# Side-chain swaps in a minibinder against a luciferase domain-containing protein

The target was a luciferase domain-containing protein from Chloroflexota.

Target sequence: MQAAISQWEDVTVVSHRFGGIEFRLGKVEIGHVHRDGLVDIPFTRAIREVVVAEMLAEPHHILPDTGWISFWVGRTGRVEQAIDLMRLSYLQKRSRREPAAAAKAETLPFSQDVLAAAFPVR

Starting binder sequence: SLEEEMERKFSKMTMAELKALLRELLGYMGPSEADTLTDSNGVTYTRAQARLAYDIVEAEILRRMAQ

Structure prediction before any mutation:
């Protein structure tokens, strides 16, 4: 997971106090992974609503009314889905300054409702 | 150390106070490009300090939830 995400353009990796890691695009966070395999990803509330409604992730494990989502990878979880969710976050944040980045999300296994929430038409 | 001061301070907070602070930290760290956060109590964090505070607040909440 870390090896894949750290290769994305302009992504930096930051270690957390208790053994987690965080991925950033510049000053903004793409998401972070706890030592126990809990993945937290910052989305807008609009994106979180669609992602949770399609059962792709859960609301944040402590603050479920935010735009953050939680996804358990654990020893038996789905690593590929966690990477896909992180890439959605990465492309959504990158597209705010580089609109062409949104087109790269076409390769992700997400519905048109998710993509429309993440990349709204002007 | 700042870390030890945060741990001591947060250990004295109620669960409601911890969750309120976590909400402010989450609203800053993910979406904000600001250089600092000033919380509702007037405490100012650099981005690195906000990350440290988030880790400590979250750990304390989870510790209490596990009893």
């Amino acid at each position: 997971m870390q090896a894949a995400i750290s290769q994305w353009e302009d992504v930096t990796v930051v270690s957390h106090r208790f053994g987690g890691i965080e991925f950033r695009l510049g000053k903004v966070e793409i998401g972070h992974v706890h030592r126990d395999g809990l993945v937290d990803i910052p989305f807008t509330r609009a994106i979180r609503e669609v992602v949770v409604a399609e059962m792709l992730a859960e609301p944040h494990h402590i603050l479920p009314d935010t735009g953050w989502i939680s996804f358990w990878v654990g020893r038996t979880g789905r690593v590929e889905q966690a990477i896909d969710l992180m890439r959605l976050s990465y492309l959504q944040k990158r597209s705010r300054r580089e609109p062409a980045a949104a087109a790269k999300a076409e390769t992700l296994p997400f519905s048109q409702d998710v993509l429309a929430a993440a990349f709204p038409v002007r | 150390s700042l870390e030890e001061e945060m741990e001591r301070k947060f250990s004295k907070m109620t669960m409601a106070e911890l969750k309120a602070l976590l909400r402010e930290l989450l609203g800053y760290m993910g979406p904000s490009e600001a250089d600092t956060l000033t919380d509702s109590n007037g405490v100012t964090y650099t981005r690195a300090q906000a990350r440290l505070a988030y880790d400590i607040v979250e750990a304390e909440i989870l510790r209490r939830m596990a009893q």

All structures were computed models of the complex, and all binding outcomes were predicted from them rather than measured.

## The helices and the target's Ile62 and Lys27 loops

The first candidate carried I61W in binder helix 3, where Ile61 rested against target Ile62. The swap was predicted to be tolerated, with no advantage, so the starting design remained the parent sequence. Tryptophan met the same target residue, suggesting that the extra ring surface found little more to cover.

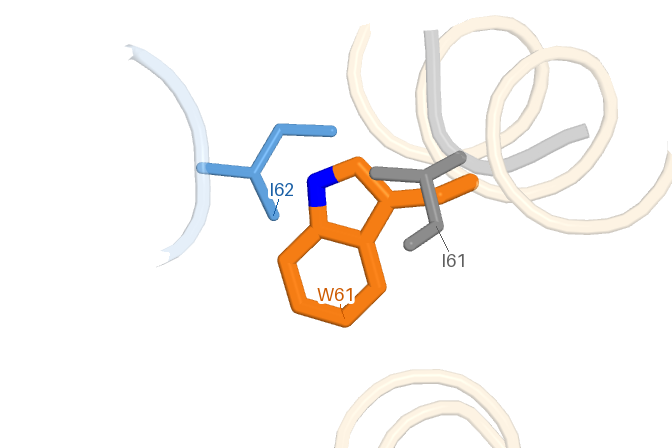
I61W beside target Ile62, with the old side chain in gray, the new one in orange and target residues in blue. Only one of the repeated predictions is pictured each time, with dashes for its possible hydrogen bonds; the description keeps to bonds found in a majority of the models.

L22F+R47T altered two binder helices. Leu22 in helix 2 lay against target Ile62 and Leu63, while Arg47 in helix 3 touched target Lys27 and hydrogen-bonded to its backbone. Computed binding went down sharply, and the binder could not be placed reliably. Crowding by phenylalanine or loss of the arginine's hydrogen bond could have contributed, but the two were not separable.

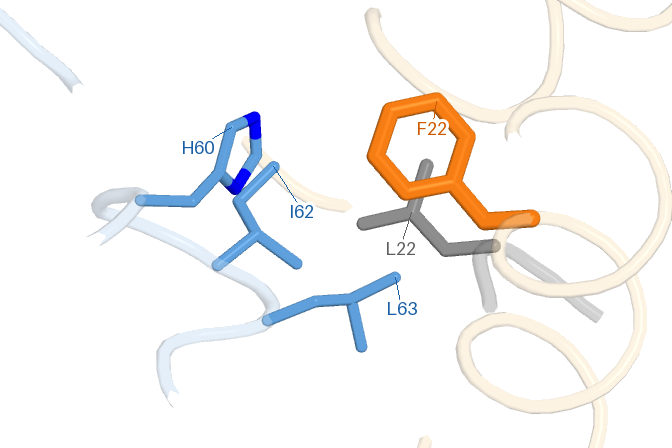
L22F with target His60, Ile62 and Leu63.

In helix 2, L26N replaced a leucine that contacted target His60, Leu63 and Trp68 and made a backbone hydrogen bond to Trp68. This swap was expected to reduce affinity. No dependable binding geometry emerged, though a polar amide plausibly suited these largely hydrophobic neighbors poorly.

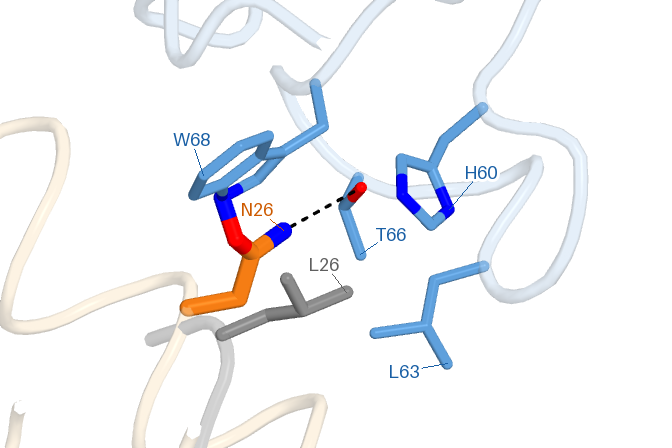
L26N among target His60, Leu63, Thr66 and Trp68.

R47W changed only the binder arginine that reached the backbone of target Lys27. It was predicted to impair binding and left the binder's placement uncertain. A rigid indole probably could not reproduce the reach and hydrogen bonding of a flexible, charged arginine.

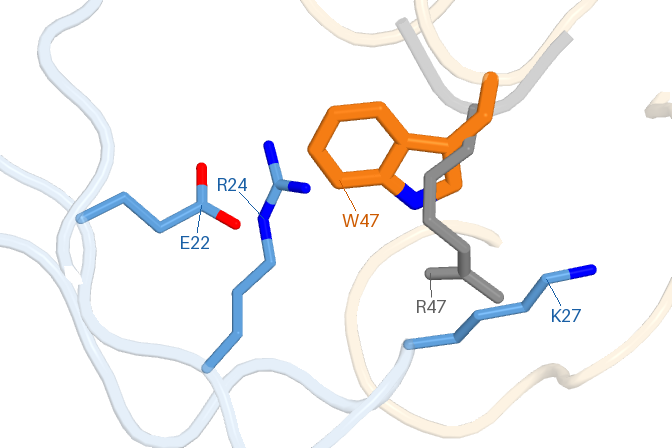
R47W near target Glu22, Arg24 and Lys27.

L26A shortened the binder leucine lying against target His60, Leu63 and Trp68. Computed binding stayed about level, and the parent sequence was retained. Ala26 touched only Trp68, and binder Tyr54 lost its contact with target His32. Set beside the asparagine result, this suggested that nonpolar character mattered more at position 26 than the full length of leucine.

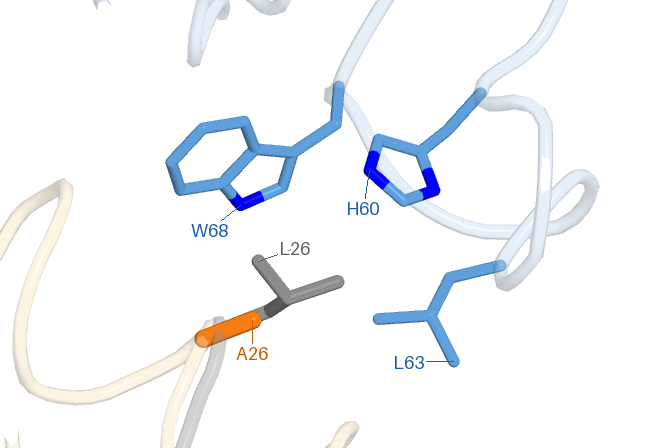
L26A with target His60, Leu63 and Trp68.

A59L enlarged a helix 3 alanine that faced target Phe18. The swap was predicted to be neutral and was not carried forward. Leucine still met Phe18, but binder Asp55 lost contacts with target His16 and Arg17, which may have offset any benefit from the larger side chain.

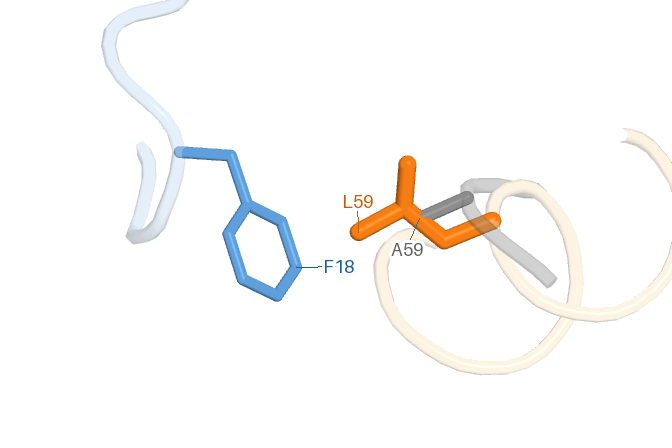
A59L beside target Phe18.

With L26W, an aromatic residue took the place of the leucine adjoining target His60, Leu63 and Trp68. It was predicted to be severely damaging, and the model did not settle on a trustworthy complex. Since leucine and alanine were both accommodated, tryptophan was probably too bulky for this space.

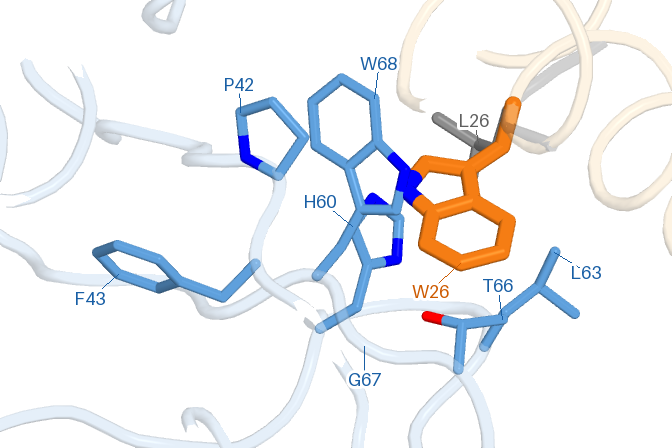
L26W laid onto the parent's pose, with target residues including His60, Leu63 and Trp68.

## The binder loop and neighboring polar contacts

S32W+R47Y combined a swap at binder loop residue Ser32, which only grazed target Lys27 and Val28, with another replacement of the arginine bonded to the Lys27 backbone. The pair was expected to reduce affinity, and its contacts could not be assigned with confidence. The result agreed with a preference for arginine at position 47, although Trp32 may also have interfered.

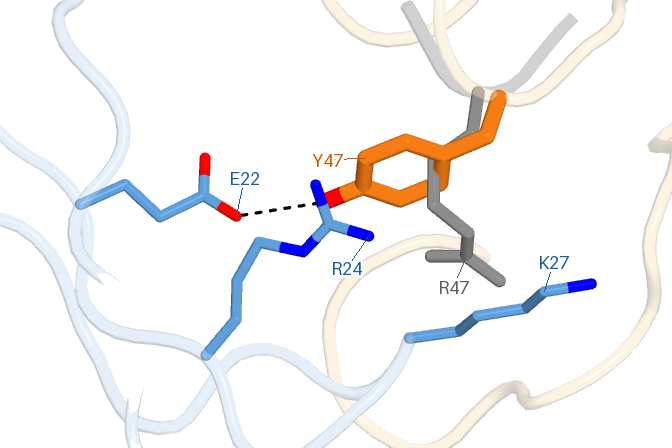
R47Y near target Glu22, Arg24 and Lys27.

R23Q neutralized a helix 2 arginine that formed a salt bridge with target Asp65, touched target Leu63 and lay near the like charge of target Arg45. Computed binding went down, with no reliable arrangement of the chains. The salt bridge was probably worth more than any relief from repulsion.

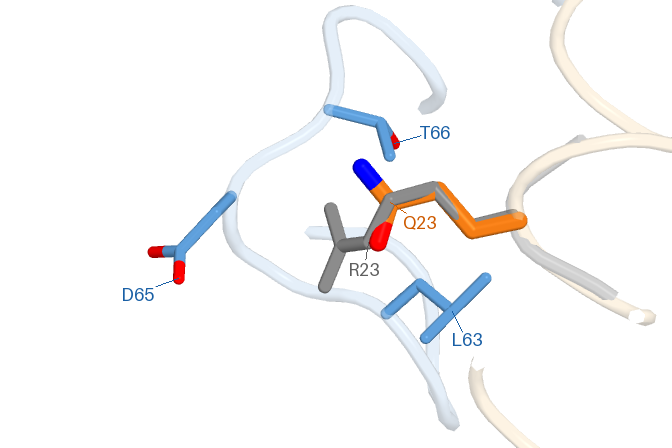
R23Q with target Leu63, Asp65 and Thr66.

G30H added a side chain to the binder loop, where glycine had only brushed target Val28, Glu29, Pro42, Trp68 and Lys93. The swap was predicted to impair binding greatly. The modeled complex was too uncertain to show why; histidine may have disturbed the loop without making compensating contacts.

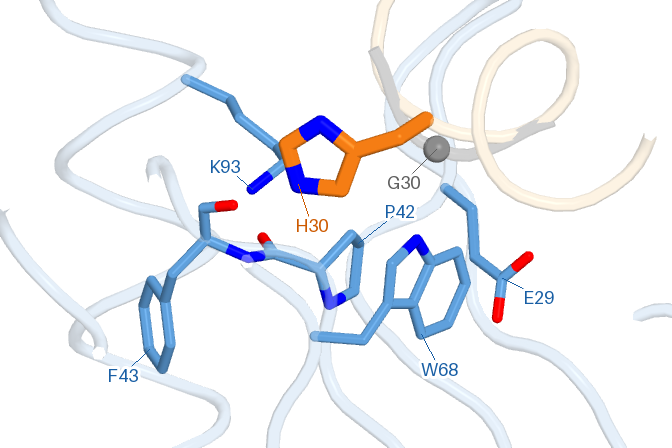
G30H laid onto the parent's pose, with target Glu29, Pro42, Phe43, Trp68 and Lys93.

## The target's strands and the surface around Pro42

Y54L replaced a helix 3 tyrosine that leaned on target His32 and hydrogen-bonded to it. The swap was predicted to be advantageous, and this candidate became the parent sequence. Leu54 made no persistent target contact. Binder Glu58 gained contact with target Ile62 while losing its hydrogen bond to target His34, and binder Arg51 no longer sat near the like-charged target Arg24. The benefit may therefore have been indirect, arising from a small repositioning or from leucine's strong preference for helices.

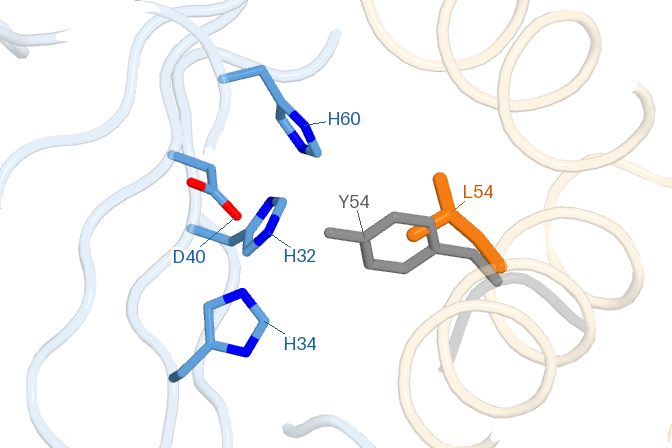
Y54L with target His32, His34, Asp40 and His60.

On the Leu54 parent, G30A added a methyl group to the loop glycine that skirted target Pro42, Trp68 and their neighbors. It was expected to reduce affinity. Alanine did engage Pro42 and Trp68, but binder Leu26 lost its contacts with target His60 and Leu63 and its backbone hydrogen bond to Trp68. The small new contact apparently did not repay that disruption.

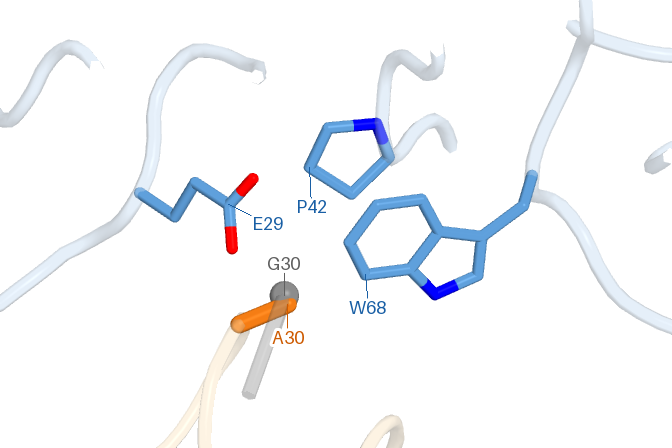
G30A beside target Glu29, Pro42 and Trp68.

M29F+G30Y placed aromatic rings at that same glycine and at Met29, which ended helix 2 and made only glancing contact with target Glu29 and Trp68. Computed binding went up substantially, and both swaps joined Leu54 in the parent sequence. Phe29 lay against target Glu29 and Trp68 and formed a backbone-to-backbone hydrogen bond with Glu29, while Tyr30 reached target Pro42, Phe43 and Lys93. Binder Arg47 also gained a salt bridge with target Glu22.

Binder Leu26 again gave up some interactions, but here the rings probably buried enough surface to outweigh the cost. Position 30 could evidently accept a large residue in this setting, although this candidate could not apportion credit between the swaps.

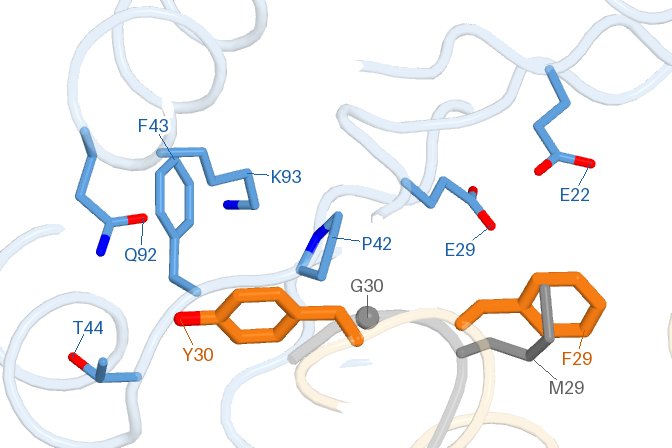
M29F+G30Y with target residues including Glu29, Pro42, Phe43 and Lys93.

E3D+F29Y shortened Glu3 in helix 1, which touched target Arg17 and Phe18 and formed a salt bridge with Arg17, and added a hydroxyl to the ring resting on target Glu29 and Trp68. The combination was predicted to be strongly damaging and yielded no credible placement. Aspartate may have fallen short of Arg17, or the hydroxyl may have been buried without a partner; neither effect was isolated.

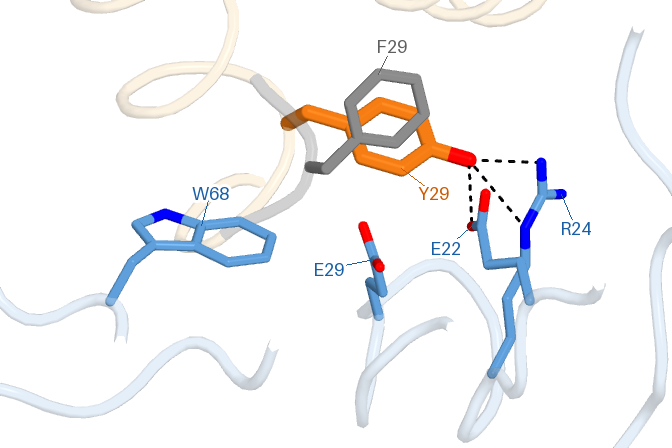
F29Y with target Glu22, Arg24, Glu29 and Trp68.

## Positions outside the interface and the binder loop

V57I added a methylene group to a helix 3 valine that had no consistent contact with the target. It was predicted to improve binding and was adopted into the parent sequence. Ile57 likewise made no lasting target contact, so the interface did not explain the result. Better packing within the binder was one possibility.

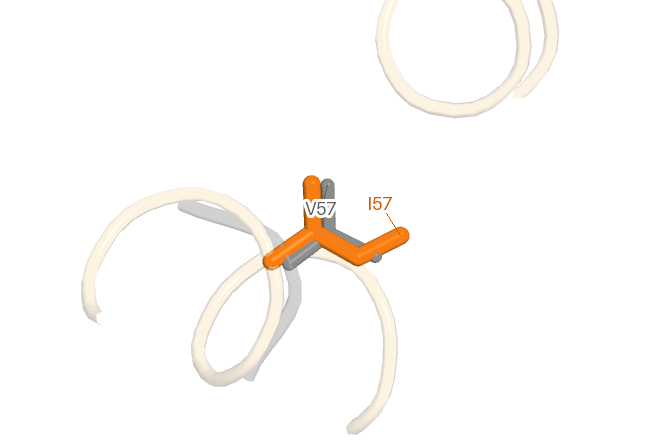
V57I, with no target residue close enough to be drawn.

S1G+Y30A changed the binder's N-terminal serine, which had no regular target partner, and removed the ring that met target Pro42, Phe43 and Lys93. Computed binding went down. Gly1 remained unengaged, Ala30 retained only Pro42, binder Phe29 lost target Trp68, and binder Arg47 lost its salt bridge with target Glu22. These changes pointed to removal of the tyrosine as the likelier cause, though it was not tested alone.

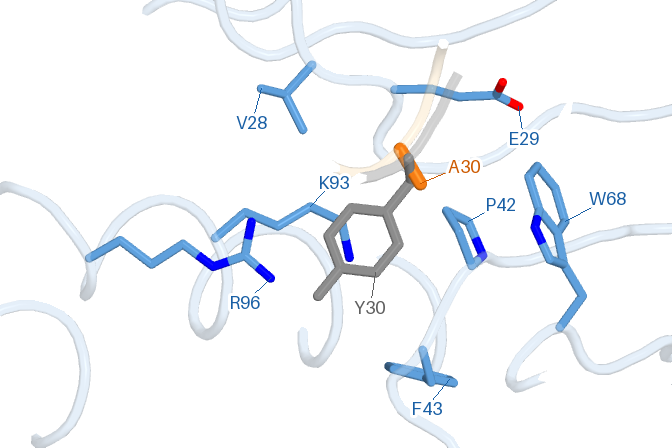
Y30A with target residues including Pro42, Phe43, Trp68 and Lys93.

## The interface as a whole

The best design carried M29F+G30Y+Y54L+V57I. It was predicted to bind far better than the starting design, and its interface was modeled with confidence.

Final binder sequence: SLEEEMERKFSKMTMAELKALLRELLGYFYPSEADTLTDSNGVTYTRAQARLALDIIEAEILRRMAQ

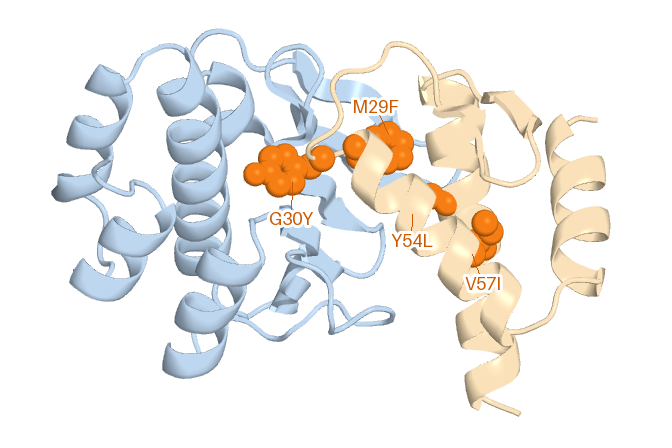
The final complex, with the target in pale blue, the binder in pale orange and side chains that differ from the start as orange spheres.

The predictions favored a nonpolar binder surface, built from Leu22, Leu26, Ile61 and Leu62, against target Ile62, Leu63 and Trp68. They most strongly rewarded extending it with the aromatic pair Phe29 and Tyr30, which covered target Trp68, Pro42, Phe43 and Lys93. Aliphatic Leu54 and Ile57 were also preferred in helix 3, despite lacking steady contact with the target.

Charged partners surrounded this surface. Single swaps supported keeping binder Arg23, opposite target Asp65, and binder Arg47, beside target Glu22 and the Lys27 backbone. The final model also paired binder Glu3, Glu33 and Asp35 with target Arg17, Arg97 and Lys27, respectively, and binder Arg51 with target Glu22 and Glu29, though these were not tested individually.

In the binder, the predictions disfavored a polar or very bulky residue at position 26, histidine or alanine at position 30, and the tested replacements of Arg23 and Arg47. Phe22, Trp32, Asp3 and Tyr29 warranted caution, having appeared only in unfavorable pairs, while extra bulk at position 59 or 61 brought no computed gain.